# Editing an antibody against a bacterial acyloxyacyl hydrolase

One glutamate stands out at this site on a bacterial acyloxyacyl hydrolase: it sits in a target loop, and two heavy-chain loops of the starting antibody Fv converge on it. Every structure and binding effect here comes from computation, with nothing measured.

Target: MKWWMCGVFFSLFTLSLNAFDINKPESKEFFIAYGRDGHLKKSNQYIHYTAGVDLCYPMPLEGMQFQLEPFFSFVPLPEVAAEAGLVFFIKYTVPIKSPLKPYVRGGSGVILLSRETEEQSSLFDFASQMGLGVSIDIWGERSLLLEYRYRHVSNCDLKHPNSGIDSYIWVLGCGSPF

Starting design: VH: QVQLVQSGAEVKKPGSSVKVSCKASGGVSVSLGISWVRQAPGQGLEWMGWINALYDELNYAQKFQGRVIITADESSNTAYMELNSLKSEDTAVYYCAKPPPGYVSRRYYKGTNGLAIWGQGTMVTVSS VL: DIVLTQTPLSLPVSLGDQASISCRSSQSYVNSNGNTYLHWYLQKPGQSPKLLIYKVSRQASGVPDRFSGSGSGTDFTLKISRVEAEDLGVYFCSQSTPNARVTFGAGTKLELK

Modelled complex:
Amino acid sequence: MKWWMCGVFFSLFTLSLNAFDINKPESKEFFIAYGRDGHLKKSNQYIHYTAGVDLCYPMPLEGMQFQLEPFFSFVPLPEVAAEAGLVFFIKYTVPIKSPLKPYVRGGSGVILLSRETEEQSSLFDFASQMGLGVSIDIWGERSLLLEYRYRHVSNCDLKHPNSGIDSYIWVLGCGSPF
Amino acid sequence: QVQLVQSGAEVKKPGSSVKVSCKASGGVSVSLGISWVRQAPGQGLEWMGWINALYDELNYAQKFQGRVIITADESSNTAYMELNSLKSEDTAVYYCAKPPPGYVSRRYYKGTNGLAIWGQGTMVTVSS
Amino acid sequence: DIVLTQTPLSLPVSLGDQASISCRSSQSYVNSNGNTYLHWYLQKPGQSPKLLIYKVSRQASGVPDRFSGSGSGTDFTLKISRVEAEDLGVYFCSQSTPNARVTFGAGTKLELK
């Protein structure tokens, strides 16, 4: 990821933080996820199992939310390790007349890695994520979330090597208004 | 810019009907919770009913049950309130109003966060 | 249905005064989430109502800090710390139920002495 793109992400993030009251979320999400890179050989694989929470805040477009997502991951490959982080998202859920509502989200954040990898030399890194999913209305004003995400982890050329870690992530979650 | 724009003033005879429209724009949808509120000259606010078309939910105030019909057209983003069998005491300004945009759920759009967005009002005068 | 009783019905003030408006609900209603859906509106002459306070004490977007709401149970209060000319008009309290039914108080006219 080029340095000027990281600067743009941080600028947009700071503007978003000034636009909402962090003490007044409108909804919450809880999720678990499985993620891996695209390598076929086990010695080259990066695999992670994640749990996290989203605190979700209103935006001036119906179906749109700003979200803060703290998360923790267990990484069994390439070596036993952990991830911890905080990502912000903008999520748009299409408000259509259907119990199945498609949504997209995109965002960036910070991630702490417990171990270096061949692709990533720093333990403090940045995570950029995009997701496409469906929200399924279920009983009690809750929703079931099924999502596919792409995540890129890098240090924005602050330390080398920095080829990054690309993950493809399958998410199962549950959302509810407060 | 978020707006609810209502149809123009009407003069009606007793016994007739009126249909007021309310068009939403600027990122809000009439399919997600629209209330109708009226105000007779010099009087307070009186809630008439509410529709949440996305969830096929509709509630009328008991006073207007049987006389009021509230509908929403998703394709034009326009809600309607029809009041039948008009009487002189139905002379009022009629408002459409909705909560701010937020979480897509039945609960959020049941008026729990107040009515943040109001139309300009439509004067309906019932006189012989 | 819930009945809301506002007092006073008329409140003459001088600019810069503190003003206090009361709203009493005929029954205590707290949703299962601990929220009371009591709201305050201001209507200026010739204008649509404007939401000031929602859920008892939360300020709506763009509402000055001089407006505050408080209360619990059946008794609720709107306070204006320093009345300005733009605050004159009629104040309504409102309460909603989970079935989307809404009740308004009769209104309190805030006017100059």

Numbering runs sequentially along each chain, without an antibody scheme.

That glutamate, Glu62, hydrogen-bonds to the backbone of heavy-chain Gly27 and Ser29, forms a salt bridge with heavy-chain Lys98, and lies against heavy-chain Leu32 and Pro101. CDR-H2 meets target Pro95, Ile96 and Lys97, while CDR-H3 reaches target Glu26, Glu141 and the C-terminus. This design is the first baseline.

## Variant 1: heavy-chain 27

With asparagine in place of heavy-chain Gly27, in CDR-H1, predicted affinity is lower than the baseline's. The glycine makes a backbone-to-backbone hydrogen bond with target Glu62, whereas the variant has no reliable pose. Glycine may permit a close approach or a backbone shape that asparagine cannot match.

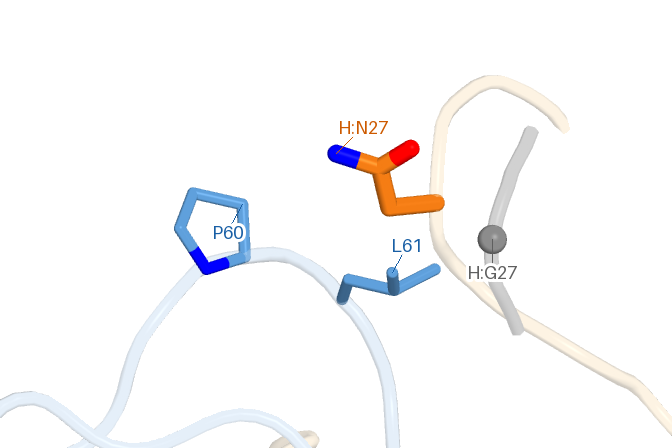
Asparagine in place of heavy-chain Gly27 near target Pro60 and Leu61, with the old side chain gray, the new one orange and the target blue. Throughout, dashed lines are the polar contacts of just the one model drawn; the discussion ignores those that don't recur across predictions.

## Variant 2: heavy-chain 102, 104 and 106

CDR-H3 takes isoleucine in place of Gly102, threonine in place of Val104 and aspartate in place of Arg106. The predicted effect is strongly negative. In the baseline, Gly102 grazes target Glu26, Pro58 and Gly63, Val104 rests on target Lys101, and Arg106 meets target Glu141 through packing and a backbone hydrogen bond. The variant's placement is uncertain. Crowding at 102 and repulsion between aspartate and Glu141 are both plausible, but neither is isolated.

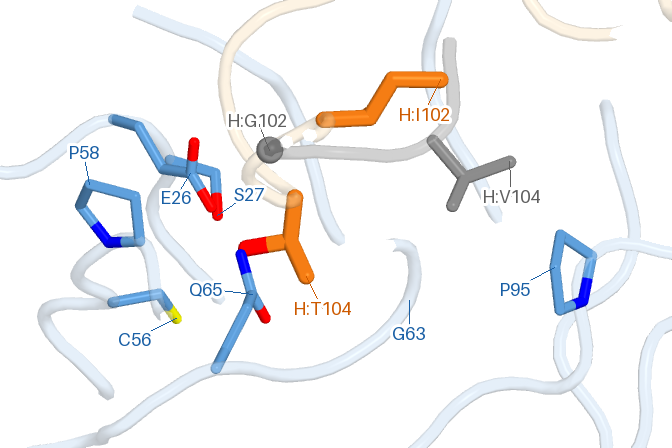
Isoleucine at heavy-chain 102 and threonine at 104, laid onto the baseline pose near target Glu26, Pro58, Gly63 and Pro95.

## Variant 3: heavy-chain 54 and 103, light-chain 32

This variant has isoleucine in place of heavy-chain Leu54 (CDR-H2), arginine in place of heavy-chain Tyr103 (CDR-H3) and glutamate in place of light-chain Ser32 (CDR-L1). It scores above the baseline and replaces it.

Tyr103 lies against target Glu26, Ser27, Ser176 and Pro177. Arginine keeps its backbone hydrogen bond to Glu26 and its Ser176 contact, and adds hydrogen bonds to target Ser143 and the backbone of Glu141 and Gly175. A guanidinium group suits such a cluster of acceptors. Ile54 retains target Pro95 and Ile96 but releases Lys97, and Glu32 brushes target Gly140, where serine has no stable contact. Heavy-chain Arg107 loses its hold on target Pro177 and Phe178. The three edits share the credit.

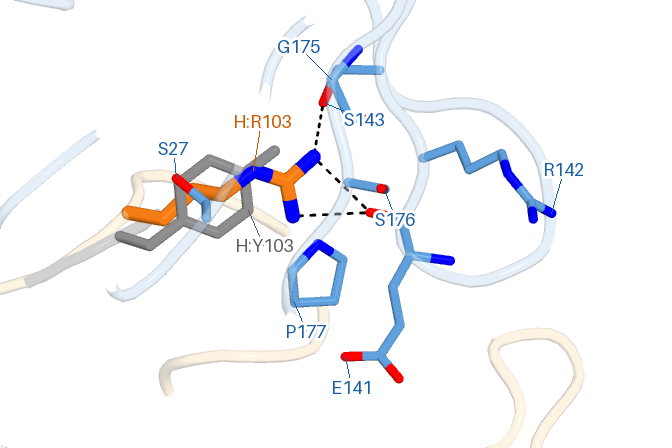
Arginine in place of heavy-chain Tyr103, with target Glu141, Ser143, Gly175 and Ser176.

## Variant 4: heavy-chain 56, 103 and 106

Serine in place of Asp56 (CDR-H2), leucine in place of Arg103 and glycine in place of Arg106 (both CDR-H3) give much lower predicted affinity. The salt bridge from position 56 to target Lys97 becomes a hydrogen bond. Leucine cannot reproduce arginine's polar network and, in a shifted pose, sits at target Gly63, Gln65 and Thr93. Gly106 gains a backbone hydrogen bond to target Ser135, and heavy-chain Arg107 a salt bridge to target Asp137, but these apparently fail to compensate.

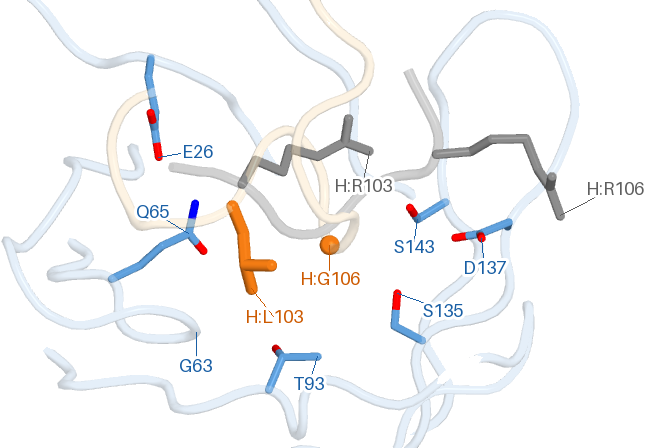
Leucine at heavy-chain 103 and glycine at 106, with target Gly63, Gln65, Thr93 and Ser135.

## Variant 5: heavy-chain 55 and 111

With tryptophan in place of Tyr55 (CDR-H2) and proline in place of Gly111 (CDR-H3), the predicted effect is positive, and both edits enter the baseline. Tryptophan preserves tyrosine's packing on target Lys101 and adds a hydrogen bond to target Asp137, as its indole NH is suited to do. Position 111 has no lasting target contact before or after. Proline might stiffen the loop, though its share of the gain is unknown.

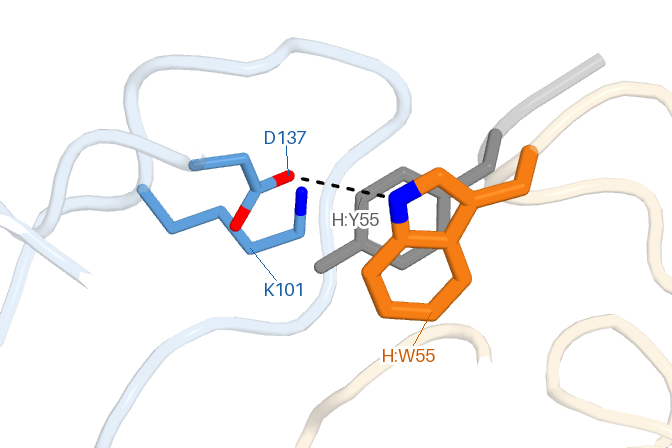
Tryptophan in place of heavy-chain Tyr55, with target Lys101 and Asp137.

## Variant 6: heavy-chain 27

Arginine in place of Gly27 scores far below the baseline. A positive charge might seem a good match for target Glu62, but glycine binds it through the backbone, and the arginine variant finds no dependable pose. As with asparagine, adding a side chain may itself be the problem.

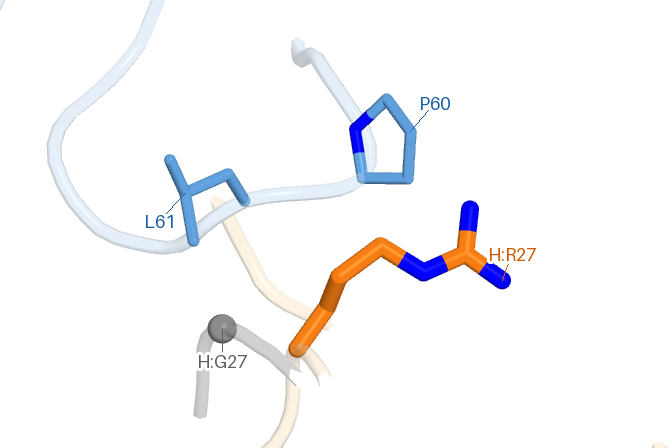
Arginine in place of heavy-chain Gly27, near target Pro60 and Leu61.

## Variant 7: heavy-chain 106

Predicted affinity is much lower with serine in place of Arg106. In this baseline the arginine only skims target Glu141, while serine makes a backbone hydrogen bond to target Asp137. However, heavy-chain Trp55 loses its own bond to Asp137, and heavy-chain Ile54 leaves target Pro95. Arginine may help position the loops or offset the nearby acidic charge, which would fit the results of the variants carrying aspartate or glycine here.

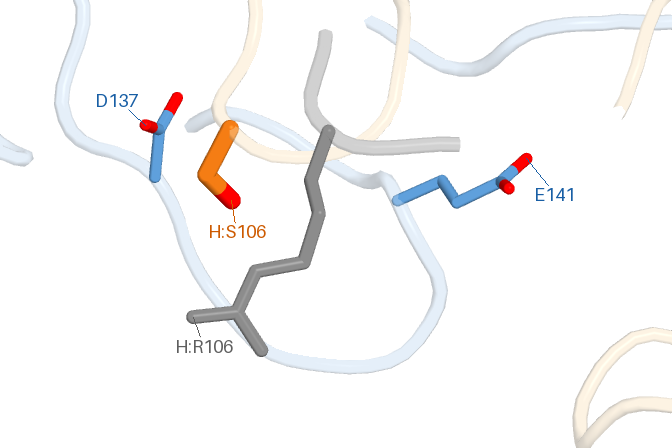
Serine in place of heavy-chain Arg106, with target Asp137 and Glu141.

## Variant 8: heavy-chain 107

Serine in place of Arg107, in CDR-H3, gives higher predicted affinity and joins the baseline. It still lies against target Glu141, though the backbone hydrogen bond to that residue disappears. Meanwhile, light-chain Asn31 gains a hydrogen bond to Glu141, light-chain Glu32 one to the backbone of target Gly140, and heavy-chain Arg106 a backbone bond to target Asp137. The smaller side chain probably lets CDR-L1 settle against this target loop.

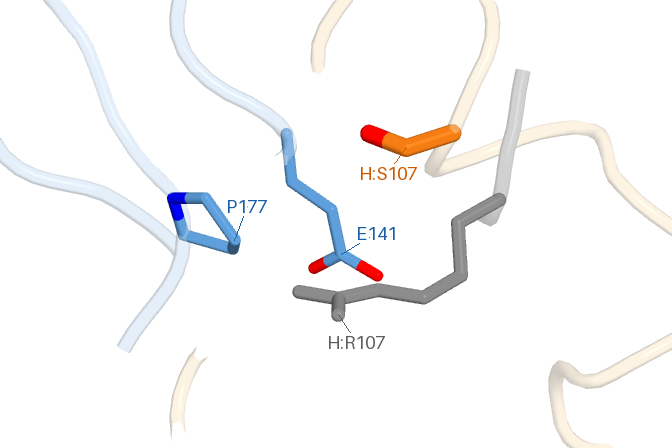
Serine in place of heavy-chain Arg107, with target Glu141 and Pro177.

## Variant 9: heavy-chain 101 and 109

For valine in place of Pro101 and arginine in place of Tyr109, both in CDR-H3, the predicted effect is strongly negative. The proline nestles against target Pro60, Leu61 and Glu62, and the tyrosine also leans on Glu62. No trustworthy pose emerges once both rings are gone. They may shape the surface that receives this target loop, but either edit could be responsible.

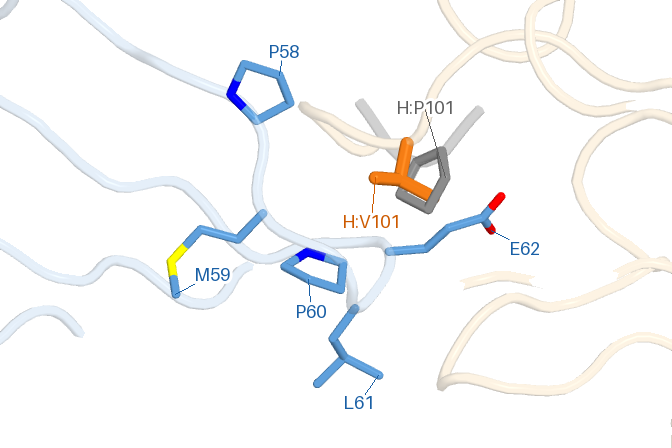
Valine in place of heavy-chain Pro101, beside the target stretch from Pro58 to Glu62.

## Variant 10: heavy-chain 27

With aspartate in place of Gly27, the variant scores well below the baseline. Glycine's backbone bond to target Glu62 again gives way to an unresolved pose. Repulsion could contribute, but neutral and positive replacements also fare worse, suggesting a need for glycine's small size or flexibility.

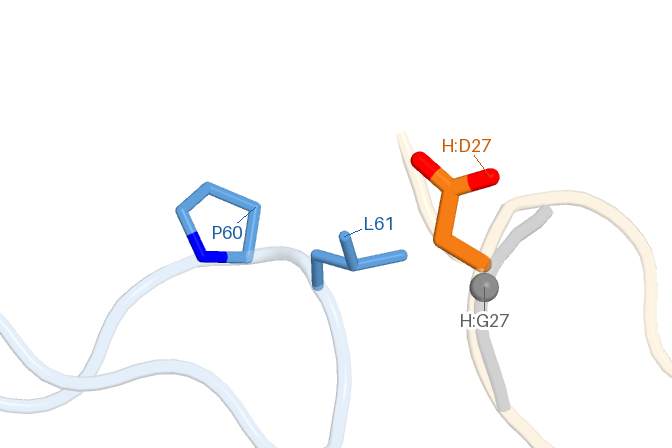
Aspartate in place of heavy-chain Gly27, near target Pro60 and Leu61.

## Variant 11: heavy-chain 103

Lysine in place of Arg103 makes predicted affinity much lower. The backbone bond to target Glu26 survives, but lysine lies against target Ser27 and Gln65, giving up the hydrogen bonds to Glu141, Ser143 and Gly175. Light-chain Asn35 also loses its bond to the backbone of target Phe178. Since the charge is unchanged, arginine's reach and spread of donors appear to be what matter.

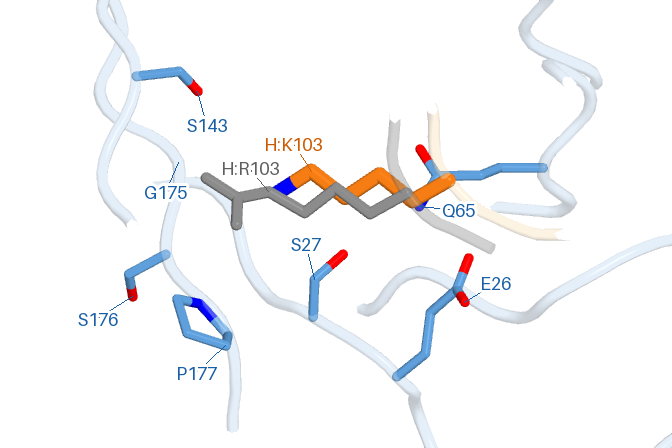
Lysine in place of heavy-chain Arg103, with target Glu26, Ser27, Gln65 and Ser143.

## Variant 12: heavy-chain 29 and 109, light-chain 33

The edits are asparagine in place of heavy-chain Ser29 (CDR-H1), glutamine in place of heavy-chain Tyr109, and threonine in place of light-chain Asn33 (CDR-L1). Together they score far below the baseline.

Position 29 keeps its backbone bond to target Glu62, but glutamine makes only glancing contact where tyrosine packs on that residue. Asn33 hydrogen-bonds to target Glu141 and rests on Pro177, whereas the shorter threonine just brushes Gly140 and Glu141. Heavy-chain Trp55 and Arg103 also lose their bonds to target Asp137 and Gly175, respectively. The cost may be spread over several patches.

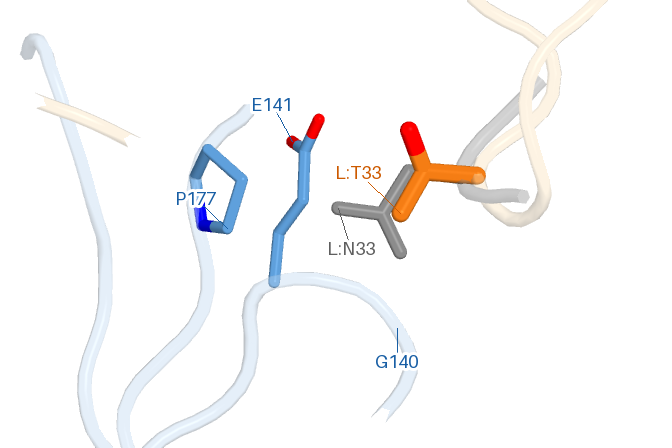
Threonine in place of light-chain Asn33, with target Gly140, Glu141 and Pro177.

## Variant 13: heavy-chain 54, 103 and 105

Arginine in place of Ile54, lysine in place of Arg103 and arginine in place of Ser105 (CDR-H3) have a large negative predicted effect. In the baseline, Ile54 covers the nonpolar target residues Pro95 and Ile96, Arg103 holds its polar network, and Ser105 sits lightly by target Asp137 and Ser143. The variant cannot be placed with confidence. Lysine at 103 is already costly alone, so the role of the new arginines remains open.

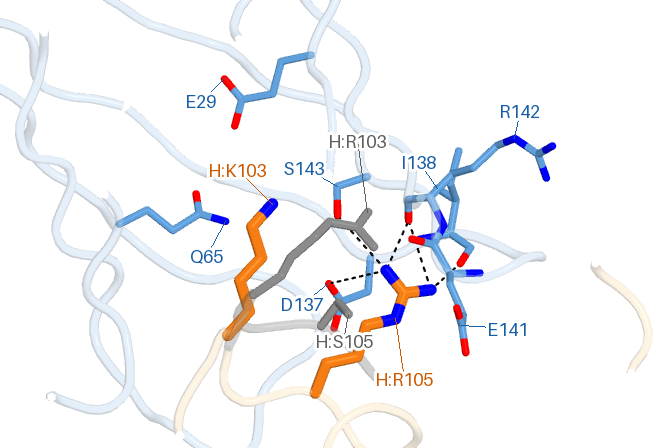
Lysine at heavy-chain 103 and arginine at 105, near target Gln65, Asp137, Glu141 and Ser143.

## Variant 14: heavy-chain 103

With methionine in place of Arg103, predicted affinity is lower. Methionine retains the backbone bond to target Glu26 and packs on target Pro177, but its side chain has no donors for Glu141, Ser143 or Gly175. The drop is smaller than with lysine, perhaps because methionine brings no charge needing partners.

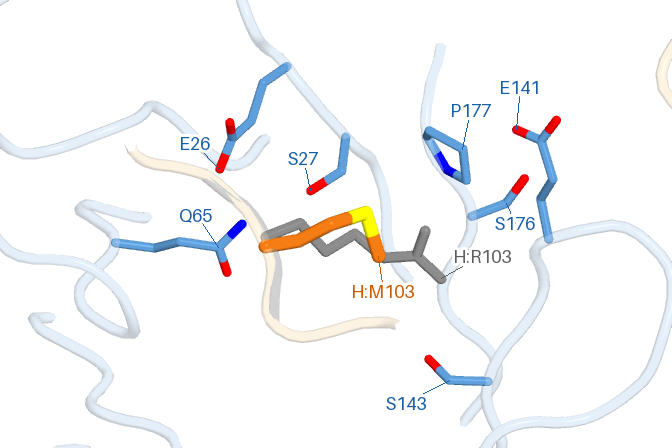
Methionine in place of heavy-chain Arg103, with target Glu26, Ser143 and Pro177.

## What the target wants

The best design is variant 8, which scores far above the start and has a confidently predicted interface. It carries heavy-chain Ile54, Trp55, Arg103, Ser107 and Pro111, plus light-chain Glu32.

Final design: VH: QVQLVQSGAEVKKPGSSVKVSCKASGGVSVSLGISWVRQAPGQGLEWMGWINAIWDELNYAQKFQGRVIITADESSNTAYMELNSLKSEDTAVYYCAKPPPGRVSRSYYKPTNGLAIWGQGTMVTVSS VL: DIVLTQTPLSLPVSLGDQASISCRSSQSYVNENGNTYLHWYLQKPGQSPKLLIYKVSRQASGVPDRFSGSGSGTDFTLKISRVEAEDLGVYFCSQSTPNARVTFGAGTKLELK

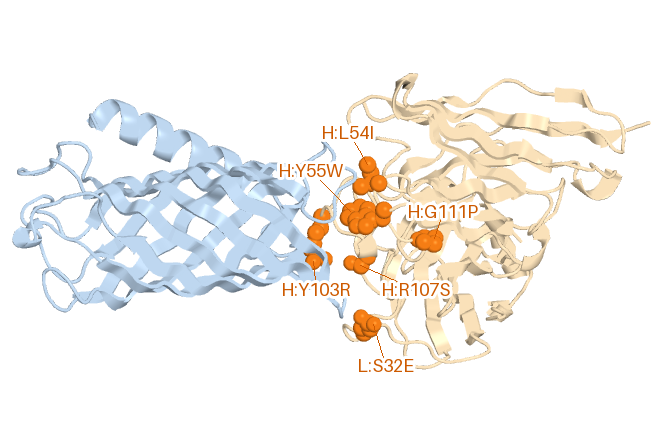
The final complex, with the target pale blue, the binder pale orange and the side chains that differ from the start as orange spheres.

Around target Glu62, the predictions favor glycine at heavy-chain 27, with the heavy-chain Lys98 salt bridge and the rings of Pro101 and Tyr109 retained. The rings are replaced only alongside other edits, so their case is less certain.

At heavy-chain 103, they favor arginine, whose donors reach target Ser143 and the backbone of Glu141 and Gly175. Near target Glu141, they favor keeping heavy-chain Arg106 and placing a small serine at 107, with light-chain Asn31, Asn33 and Tyr37 supplying hydrogen bonds. The preferred CDR-H2 sets a nonpolar residue at 54 against target Pro95 and Ile96, and tryptophan at 55 against Lys101 and Asp137, though neither edit is tested alone.

The predictions argue against adding a side chain at heavy-chain 27, substituting lysine or a nonpolar residue at 103, and shortening 106. Matching the target's charge does not appear to be enough without the right size and hydrogen-bond geometry.